Designing a minibinder against a Staphylococcus aureus BRCT domain-containing protein

Target sequence: MHIKSHIFYGKHICFTGALKSFTRKDIAQKITDIGSIFDHSVKKTTNYLIVGNLENLEKTHNYKKSSKIIKAEKLLNEGQDIEILSEMDFLKFL

Starting binder sequence: MSLYEKIREEGVRLVREAGDESFEEVRKKFKKALKKIVEEAVGKKLSPAEQWRLLRRLFLRLGQPQEFLYRERERERERRRSQ

Folding the sequences together gives this model.
Amino acid sequence: MHIKSHIFYGKHICFTGALKSFTRKDIAQKITDIGSIFDHSVKKTTNYLIVGNLENLEKTHNYKKSSKIIKAEKLLNEGQDIEILSEMDFLKFL
Amino acid sequence: MSLYEKIREEGVRLVREAGDESFEEVRKKFKKALKKIVEEAVGKKLSPAEQWRLLRRLFLRLGQPQEFLYRERERERERRRSQ
């Protein structure tokens, strides 16, 4: 399994919300095996924010109440190259 | 041609024209193109967060444009290997 060409190789990934497919421990290990760095919070170095249950947050308009999503959008507006993905979107890369 | 189709066609075009460019180089070109395509379609400028939210809603089946671009690049690489 070669990972250097993987989209997440060398990338900082932060998670928020409940993930259906993984515990935090399992997903932290999985991205580390790819060559990614697990961020415990959204920082100016974070490349990806993965949002569990994003579809439900969108349907209920509750995404604006997540502190990590708010920070990621602020950083995005300030010019940071950060992507916000649902768990479903994230899984398509694995 | 729909907004969705314009965006898909631009992604395909960038991937096919990429040559030896890294995914990151192609992704950045795609982000610039998406901004122009979307702003033309809505008739106004959008903040990056507004653009992300709009694209997220438009591309439910594709997910994020970056994931579409990555998969299209993989298809192009496979196509070239078979030739």

All structures and binding effects described here come from computation, not from measurement.

Trial 1. The binder substitution R27->Y is predicted to weaken binding severely. In the starting design, our first reference, R27 lies in helix 2 and forms salt bridges with target D81 and E83. Tyrosine has no positive charge to offer these carboxylates, and the variant cannot be placed reliably on the target. This acidic patch probably needs a basic partner.

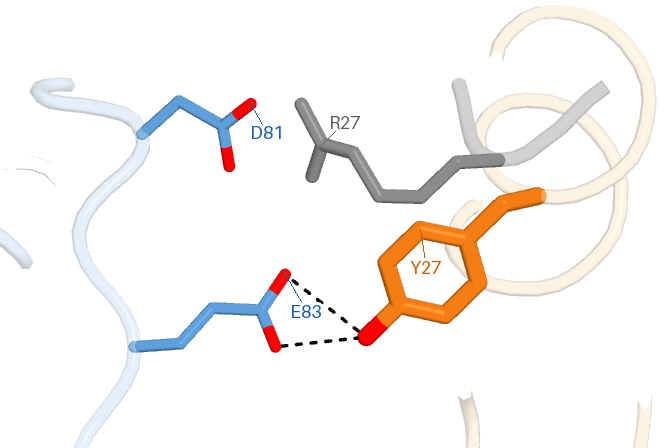
R27->Y beside target D81 and E83, with the old side chain in gray, the new one in orange and target residues in blue. Dashes in these pictures mark polar contacts in a single prediction; a bond that most other predictions lack is treated as absent in the text.

Trial 2. With Y70->I, in helix 4 of the binder, predicted affinity decreases sharply. The reference tyrosine rests against target I7 and F93, whereas the isoleucine variant has no well-defined binding mode. Both side chains can make hydrophobic contacts, so that property alone seems insufficient. A short, branched residue may lack the reach and flat face of the ring.

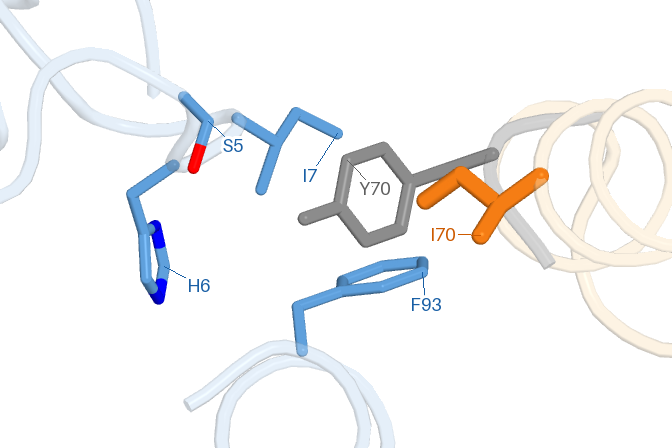
Y70->I with target S5, H6, I7 and F93.

Trial 3. The pair A49->K + Q64->L is predicted to destabilize the complex greatly. Binder A49, in helix 3, sits against target E73 and hydrogen-bonds to target N77 through its backbone, while binder Q64, in a loop, only grazes target L85 and D89. The variant's position on the target is uncertain. Lysine might crowd the space that alanine fills, but this trial cannot apportion the loss between the two substitutions.

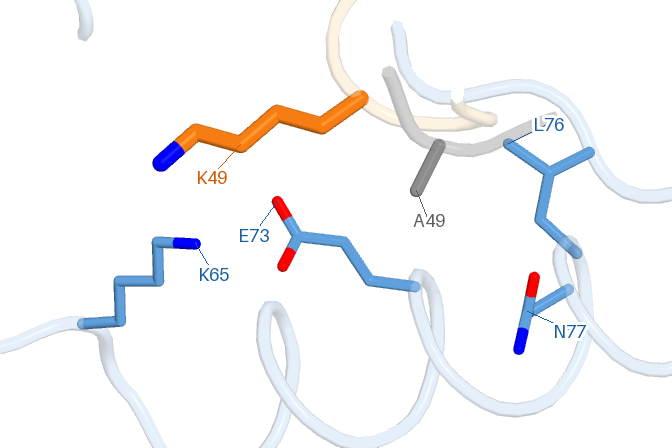
A49->K with target K65, E73, L76 and N77.

Trial 4. P48->L is predicted to be highly damaging. This proline, in the binder's helix 3, lies against target L76 and N77, and with leucine no dependable arrangement of the complex emerges. Proline offers a compact contact surface and also restricts the backbone. A larger, more flexible residue may give up both benefits. We keep the starting design.

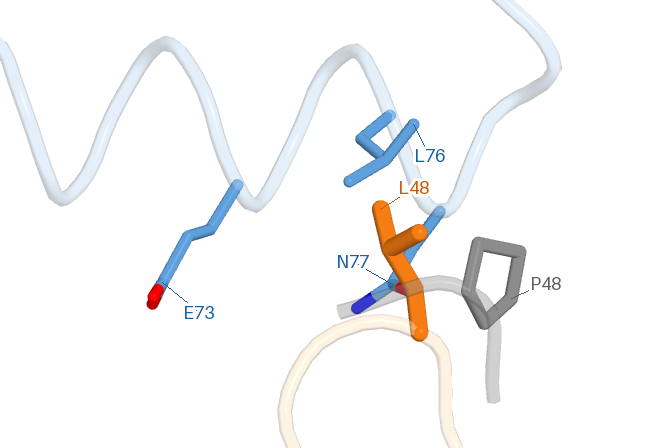
P48->L overlaid on the reference pose, with target E73, L76 and N77.

Trial 5. E67->Y is predicted to strengthen binding. In helix 4, binder E67 touches target D89, K92 and F93, forming a salt bridge with K92 but also bringing its negative charge close to that of D89. Tyrosine gives up the salt bridge and lies against K92 and F93. Meanwhile, binder Q64 settles against target D89 and hydrogen-bonds to it. Relief of repulsion, together with a ring suited to the lysine's hydrocarbon chain and the phenylalanine, plausibly outweighs the lost ion pair. This variant becomes the reference.

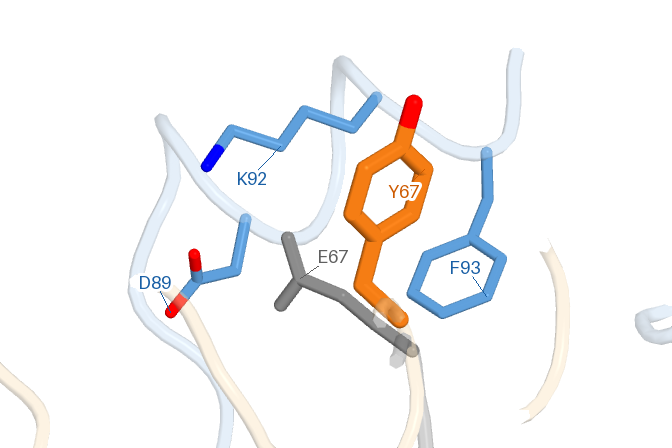
E67->Y with target D89, K92 and F93.

Trial 6. Q64->L, now on its own, is predicted to weaken binding greatly. The binder's loop glutamine contacts target D89 and hydrogen-bonds to it, which leucine's side chain cannot do, and the variant finds no convincing placement. A nonpolar group probably suits this carboxylate poorly. Q64->L could therefore explain the loss in trial 3, although the reference differs, and the effect of A49->K remains unknown.

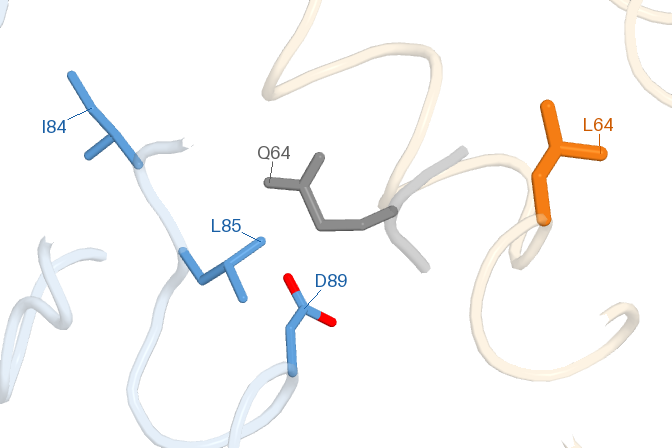
Q64->L overlaid on the reference pose, with target I84, L85 and D89.

Trial 7. For R56->K + R57->N, both in the binder's helix 3, predicted affinity decreases. R56 lies against target L54 and E58 and forms salt bridges with target E55, E58 and D89. Lysine keeps the charge but makes no lasting contact, and position 57 has none before or after. Binder K31 gains contact with target E83, while binder Q64 loses its hydrogen bond to D89. The loss of arginine's broad contact surface at 56 is a likely cause, though neither substitution is isolated.

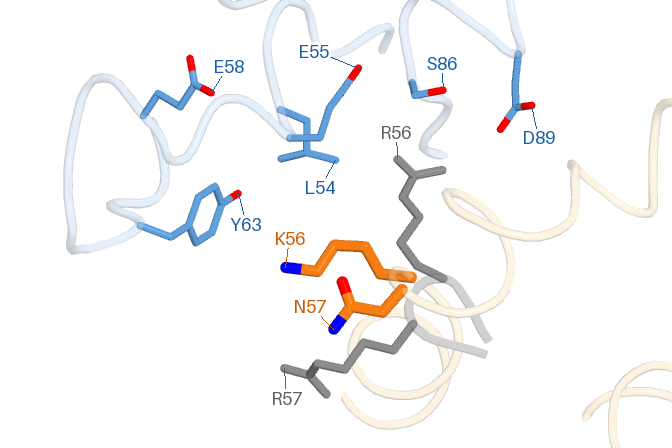
R56->K + R57->N with target L54, E55, E58, Y63, S86 and D89.

Trial 8. F23->I, in helix 2, is predicted to destabilize the complex. Either side chain touches target I7, so the differences appear elsewhere. Binder Y70 loses contact with target I7 and F93, and binder Q66 trades its hydrogen bond with target E83 for a hydrogen bond and close contact with target Y48. The phenyl ring may help hold the surrounding interface in position, a reminder that preserving a residue's own contact can still disturb others.

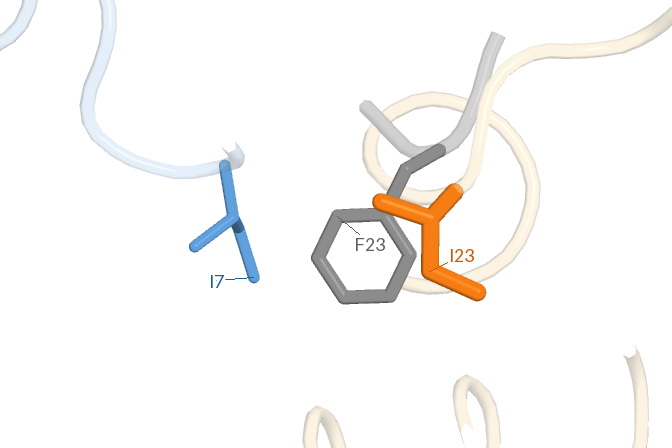
F23->I with target I7.

Trial 9. Q64->K is predicted to be very damaging. One might expect a lysine in this binder loop to pair with target D89, but it only rests against that residue, with no salt bridge to replace glutamine's hydrogen bond. Taken with the leucine result, this suggests that the site depends on the hydrogen-bonding geometry of the amide, which an opposite charge does not reproduce.

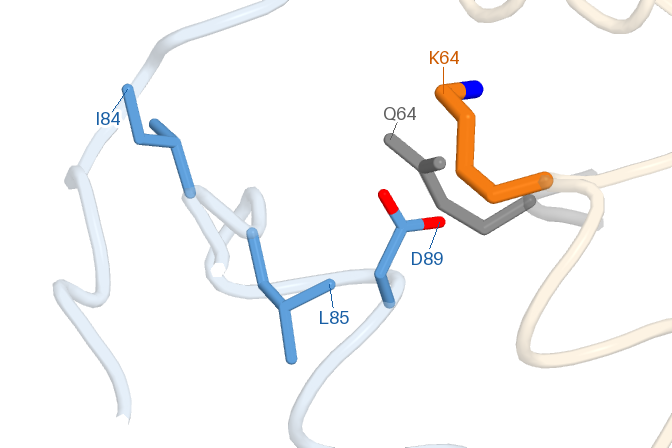
Q64->K with target I84, L85 and D89.

Trial 10. The substitution E24->D is predicted to be advantageous. At this position in the binder's helix 2, both acids form a salt bridge with target K11 and both lie near the like charge of target D81. The shorter aspartate no longer presses against K11, and binder R27 gains close contact with target E83. Shortening may let the helix sit more snugly, although the contacts explain the gain only partly. D24 joins Y67 in the reference.

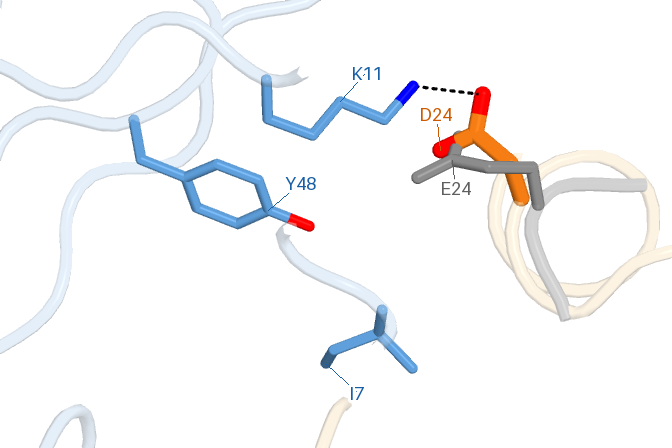
E24->D with target I7, K11 and Y48.

Trial 11. With R56->Y + F68->L, predicted affinity increases. Tyrosine at binder position 56 surrenders the salt bridges to target E55, E58 and D89, but keeps contact with target L54 and E58 and hydrogen-bonds to the backbone of E55. Binder position 68, in helix 4, has no persistent target contact with either residue. Binder R57 now forms a salt bridge with E58. Binder Q64 loses a hydrogen bond to D89, but gains one to the backbone of target I84 and comes against target L85. Alongside trial 7, this suggests that a broad, flat group matters more than charge at 56, though F68->L may also contribute. Both substitutions are carried forward.

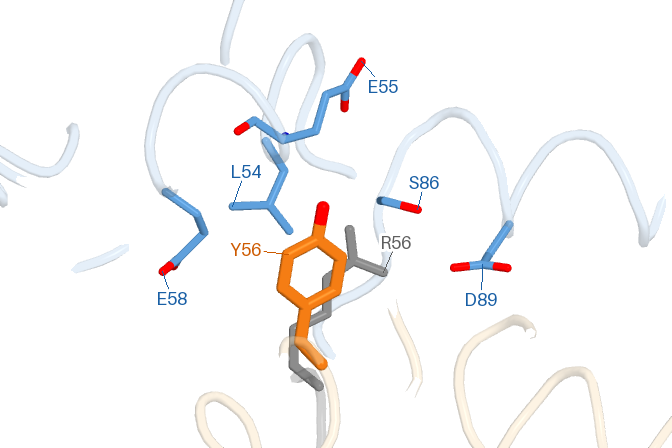
R56->Y with target L54, E55, E58, S86 and D89.

Trial 12. Y70->K is predicted to destabilize the complex severely. The binder's tyrosine still covers target I7 and F93 in the reference, and with lysine the binding mode becomes unclear. Lysine is longer than the isoleucine of trial 2, but it is narrow, flexible and charged. It is probably a poor replacement for a ring on this nonpolar surface.

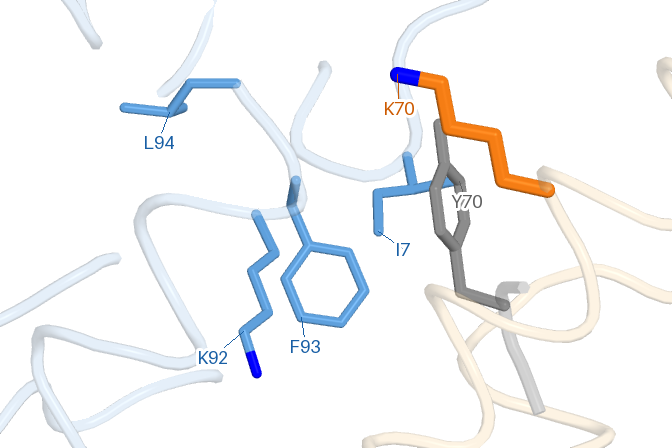
Y70->K overlaid on the reference pose, with target I7, K92, F93 and L94.

Trial 13. Predicted affinity decreases steeply with R57->H. Histidine in the binder's helix 3 touches target E58 and hydrogen-bonds to it, but arginine's salt bridge is gone and the binder shifts on the target. Binder W52 loses its hydrogen bond to target E73, and binder Q64 leaves target L85. Even the separation of binder D24 from the like-charged target D81 does not compensate. With tyrosine at 56, the long, charged R57 may have become an anchor, although it lacked a stable partner in trial 7.

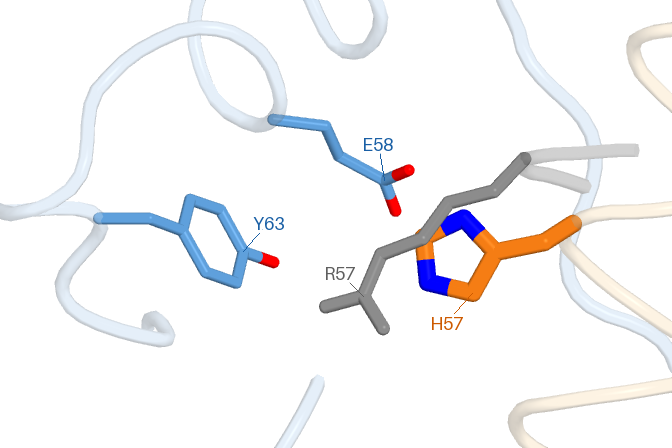
R57->H with target E58 and Y63.

Trial 14. Y70->H is predicted to weaken binding substantially. Histidine keeps a ring against target I7 and F93, yet binder W52 loses both its close contact and its hydrogen bond with target E73, and binder Q64 loses its hydrogen bond to the backbone of target S86. The local contacts do not explain these distant changes. Considering isoleucine, lysine and histidine together, we infer that position 70 needs a large, mostly nonpolar aromatic side chain.

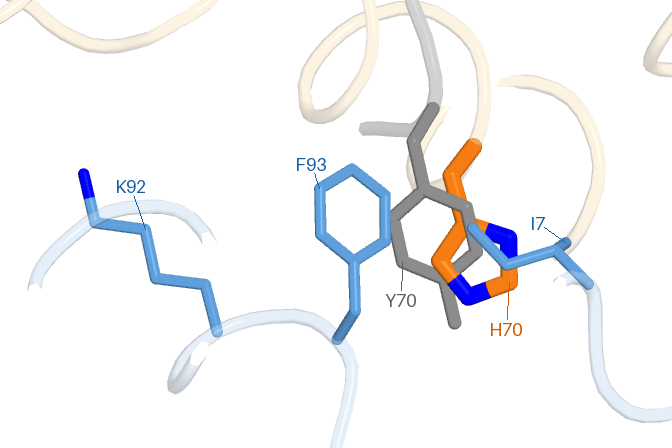
Y70->H with target I7, K92 and F93.

Trial 15. Q64->G is predicted to be severely damaging. In the reference, this binder glutamine hydrogen-bonds to the backbone of target I84 and S86, lies against target L85 and D89, and uses its own backbone to hydrogen-bond to D89. The glycine variant cannot be positioned with any certainty. Removing the side chain eliminates the amide and may also loosen the loop. As with leucine and lysine, the result fits a need for precisely placed hydrogen bonds.

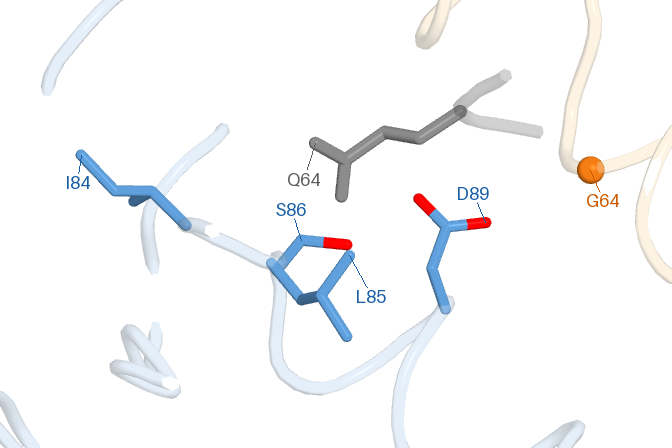
Q64->G overlaid on the reference pose, with target I84, L85, S86 and D89.

Trial 16. Together, D24->E + K31->H in helix 2 are predicted to destabilize the complex strongly. Binder E24 again presses against target K11, keeping the salt bridge and the proximity to target D81. Binder K31 forms salt bridges with target D81 and E83, whereas the largely neutral histidine only hydrogen-bonds to E83. Binder W52 also loses contact with target L54 and L76, and binder Y56 loses its hydrogen bond to the backbone of target E55. Reversing trial 10 probably costs something, and poorer charge pairing at 31 may add to it, but K31->H is not tested alone.

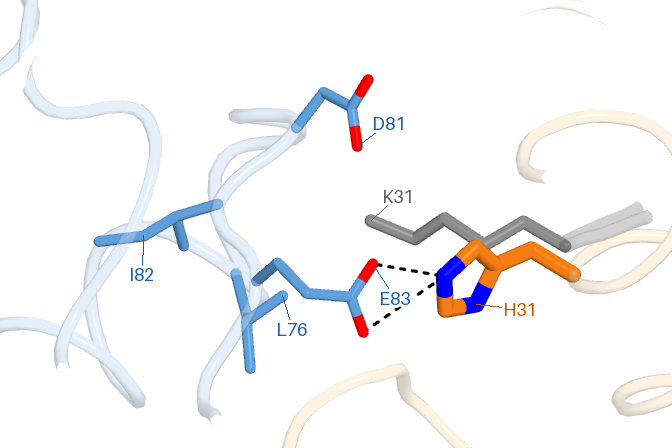
K31->H with target L76, D81, I82 and E83.

Trial 17. For P48->E, predicted affinity decreases greatly. The binder's proline still sits against target L76 and N77 in the reference, while the glutamate variant has no trustworthy placement. A carboxylate is an unpromising neighbor for leucine. Since a nonpolar replacement also fares badly in trial 4, however, the common factor is more likely the loss of proline's compact shape and backbone constraint.

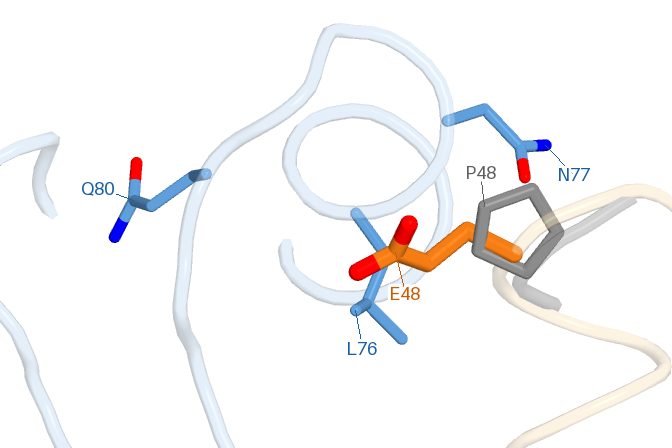
P48->E overlaid on the reference pose, with target L76, N77 and Q80.

The best design overall is the reference from trial 11, carrying E24->D + R56->Y + E67->Y + F68->L. It is predicted to bind far more strongly than the starting design, and its interface is modelled with confidence.

Final binder sequence: MSLYEKIREEGVRLVREAGDESFDEVRKKFKKALKKIVEEAVGKKLSPAEQWRLLYRLFLRLGQPQYLLYRERERERERRRSQ

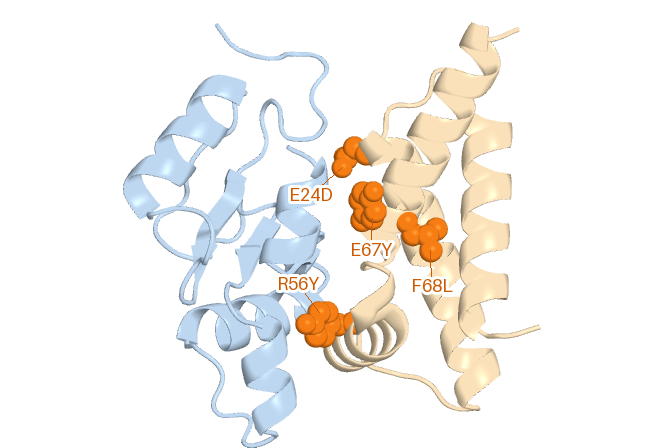
The whole final complex, with the target in pale blue, the binder in pale orange and side chains that differ from the start as orange spheres.

For this target, the predictions favor large aromatic side chains over the patch formed by target I7, K92 and F93, supplied by binder F23, Y67 and Y70. They also favor charge pairing: binder R27 and K31 with target D81 and E83, binder R57 with target E58, and the short binder D24 with target K11. In the binder's helix 3, a compact proline at 48 suits target L76 and N77, and tyrosine at 56, introduced together with L68, suits target L54, E55 and E58. The binder loop calls for glutamine at 64, hydrogen-bonding to the target backbone at I84 and S86.

Binder W52, against target L54, E73, L76 and I84, also carries the modelled interface, as do binder A49, R53 and Q66, though none is varied alone. The predictions argue against an acid at binder position 67 near target D89, smaller or charged replacements for the binder's rings at 23 and 70, neutral residues in place of its salt-bridging R27, K31 and R57, and replacing its P48 or Q64.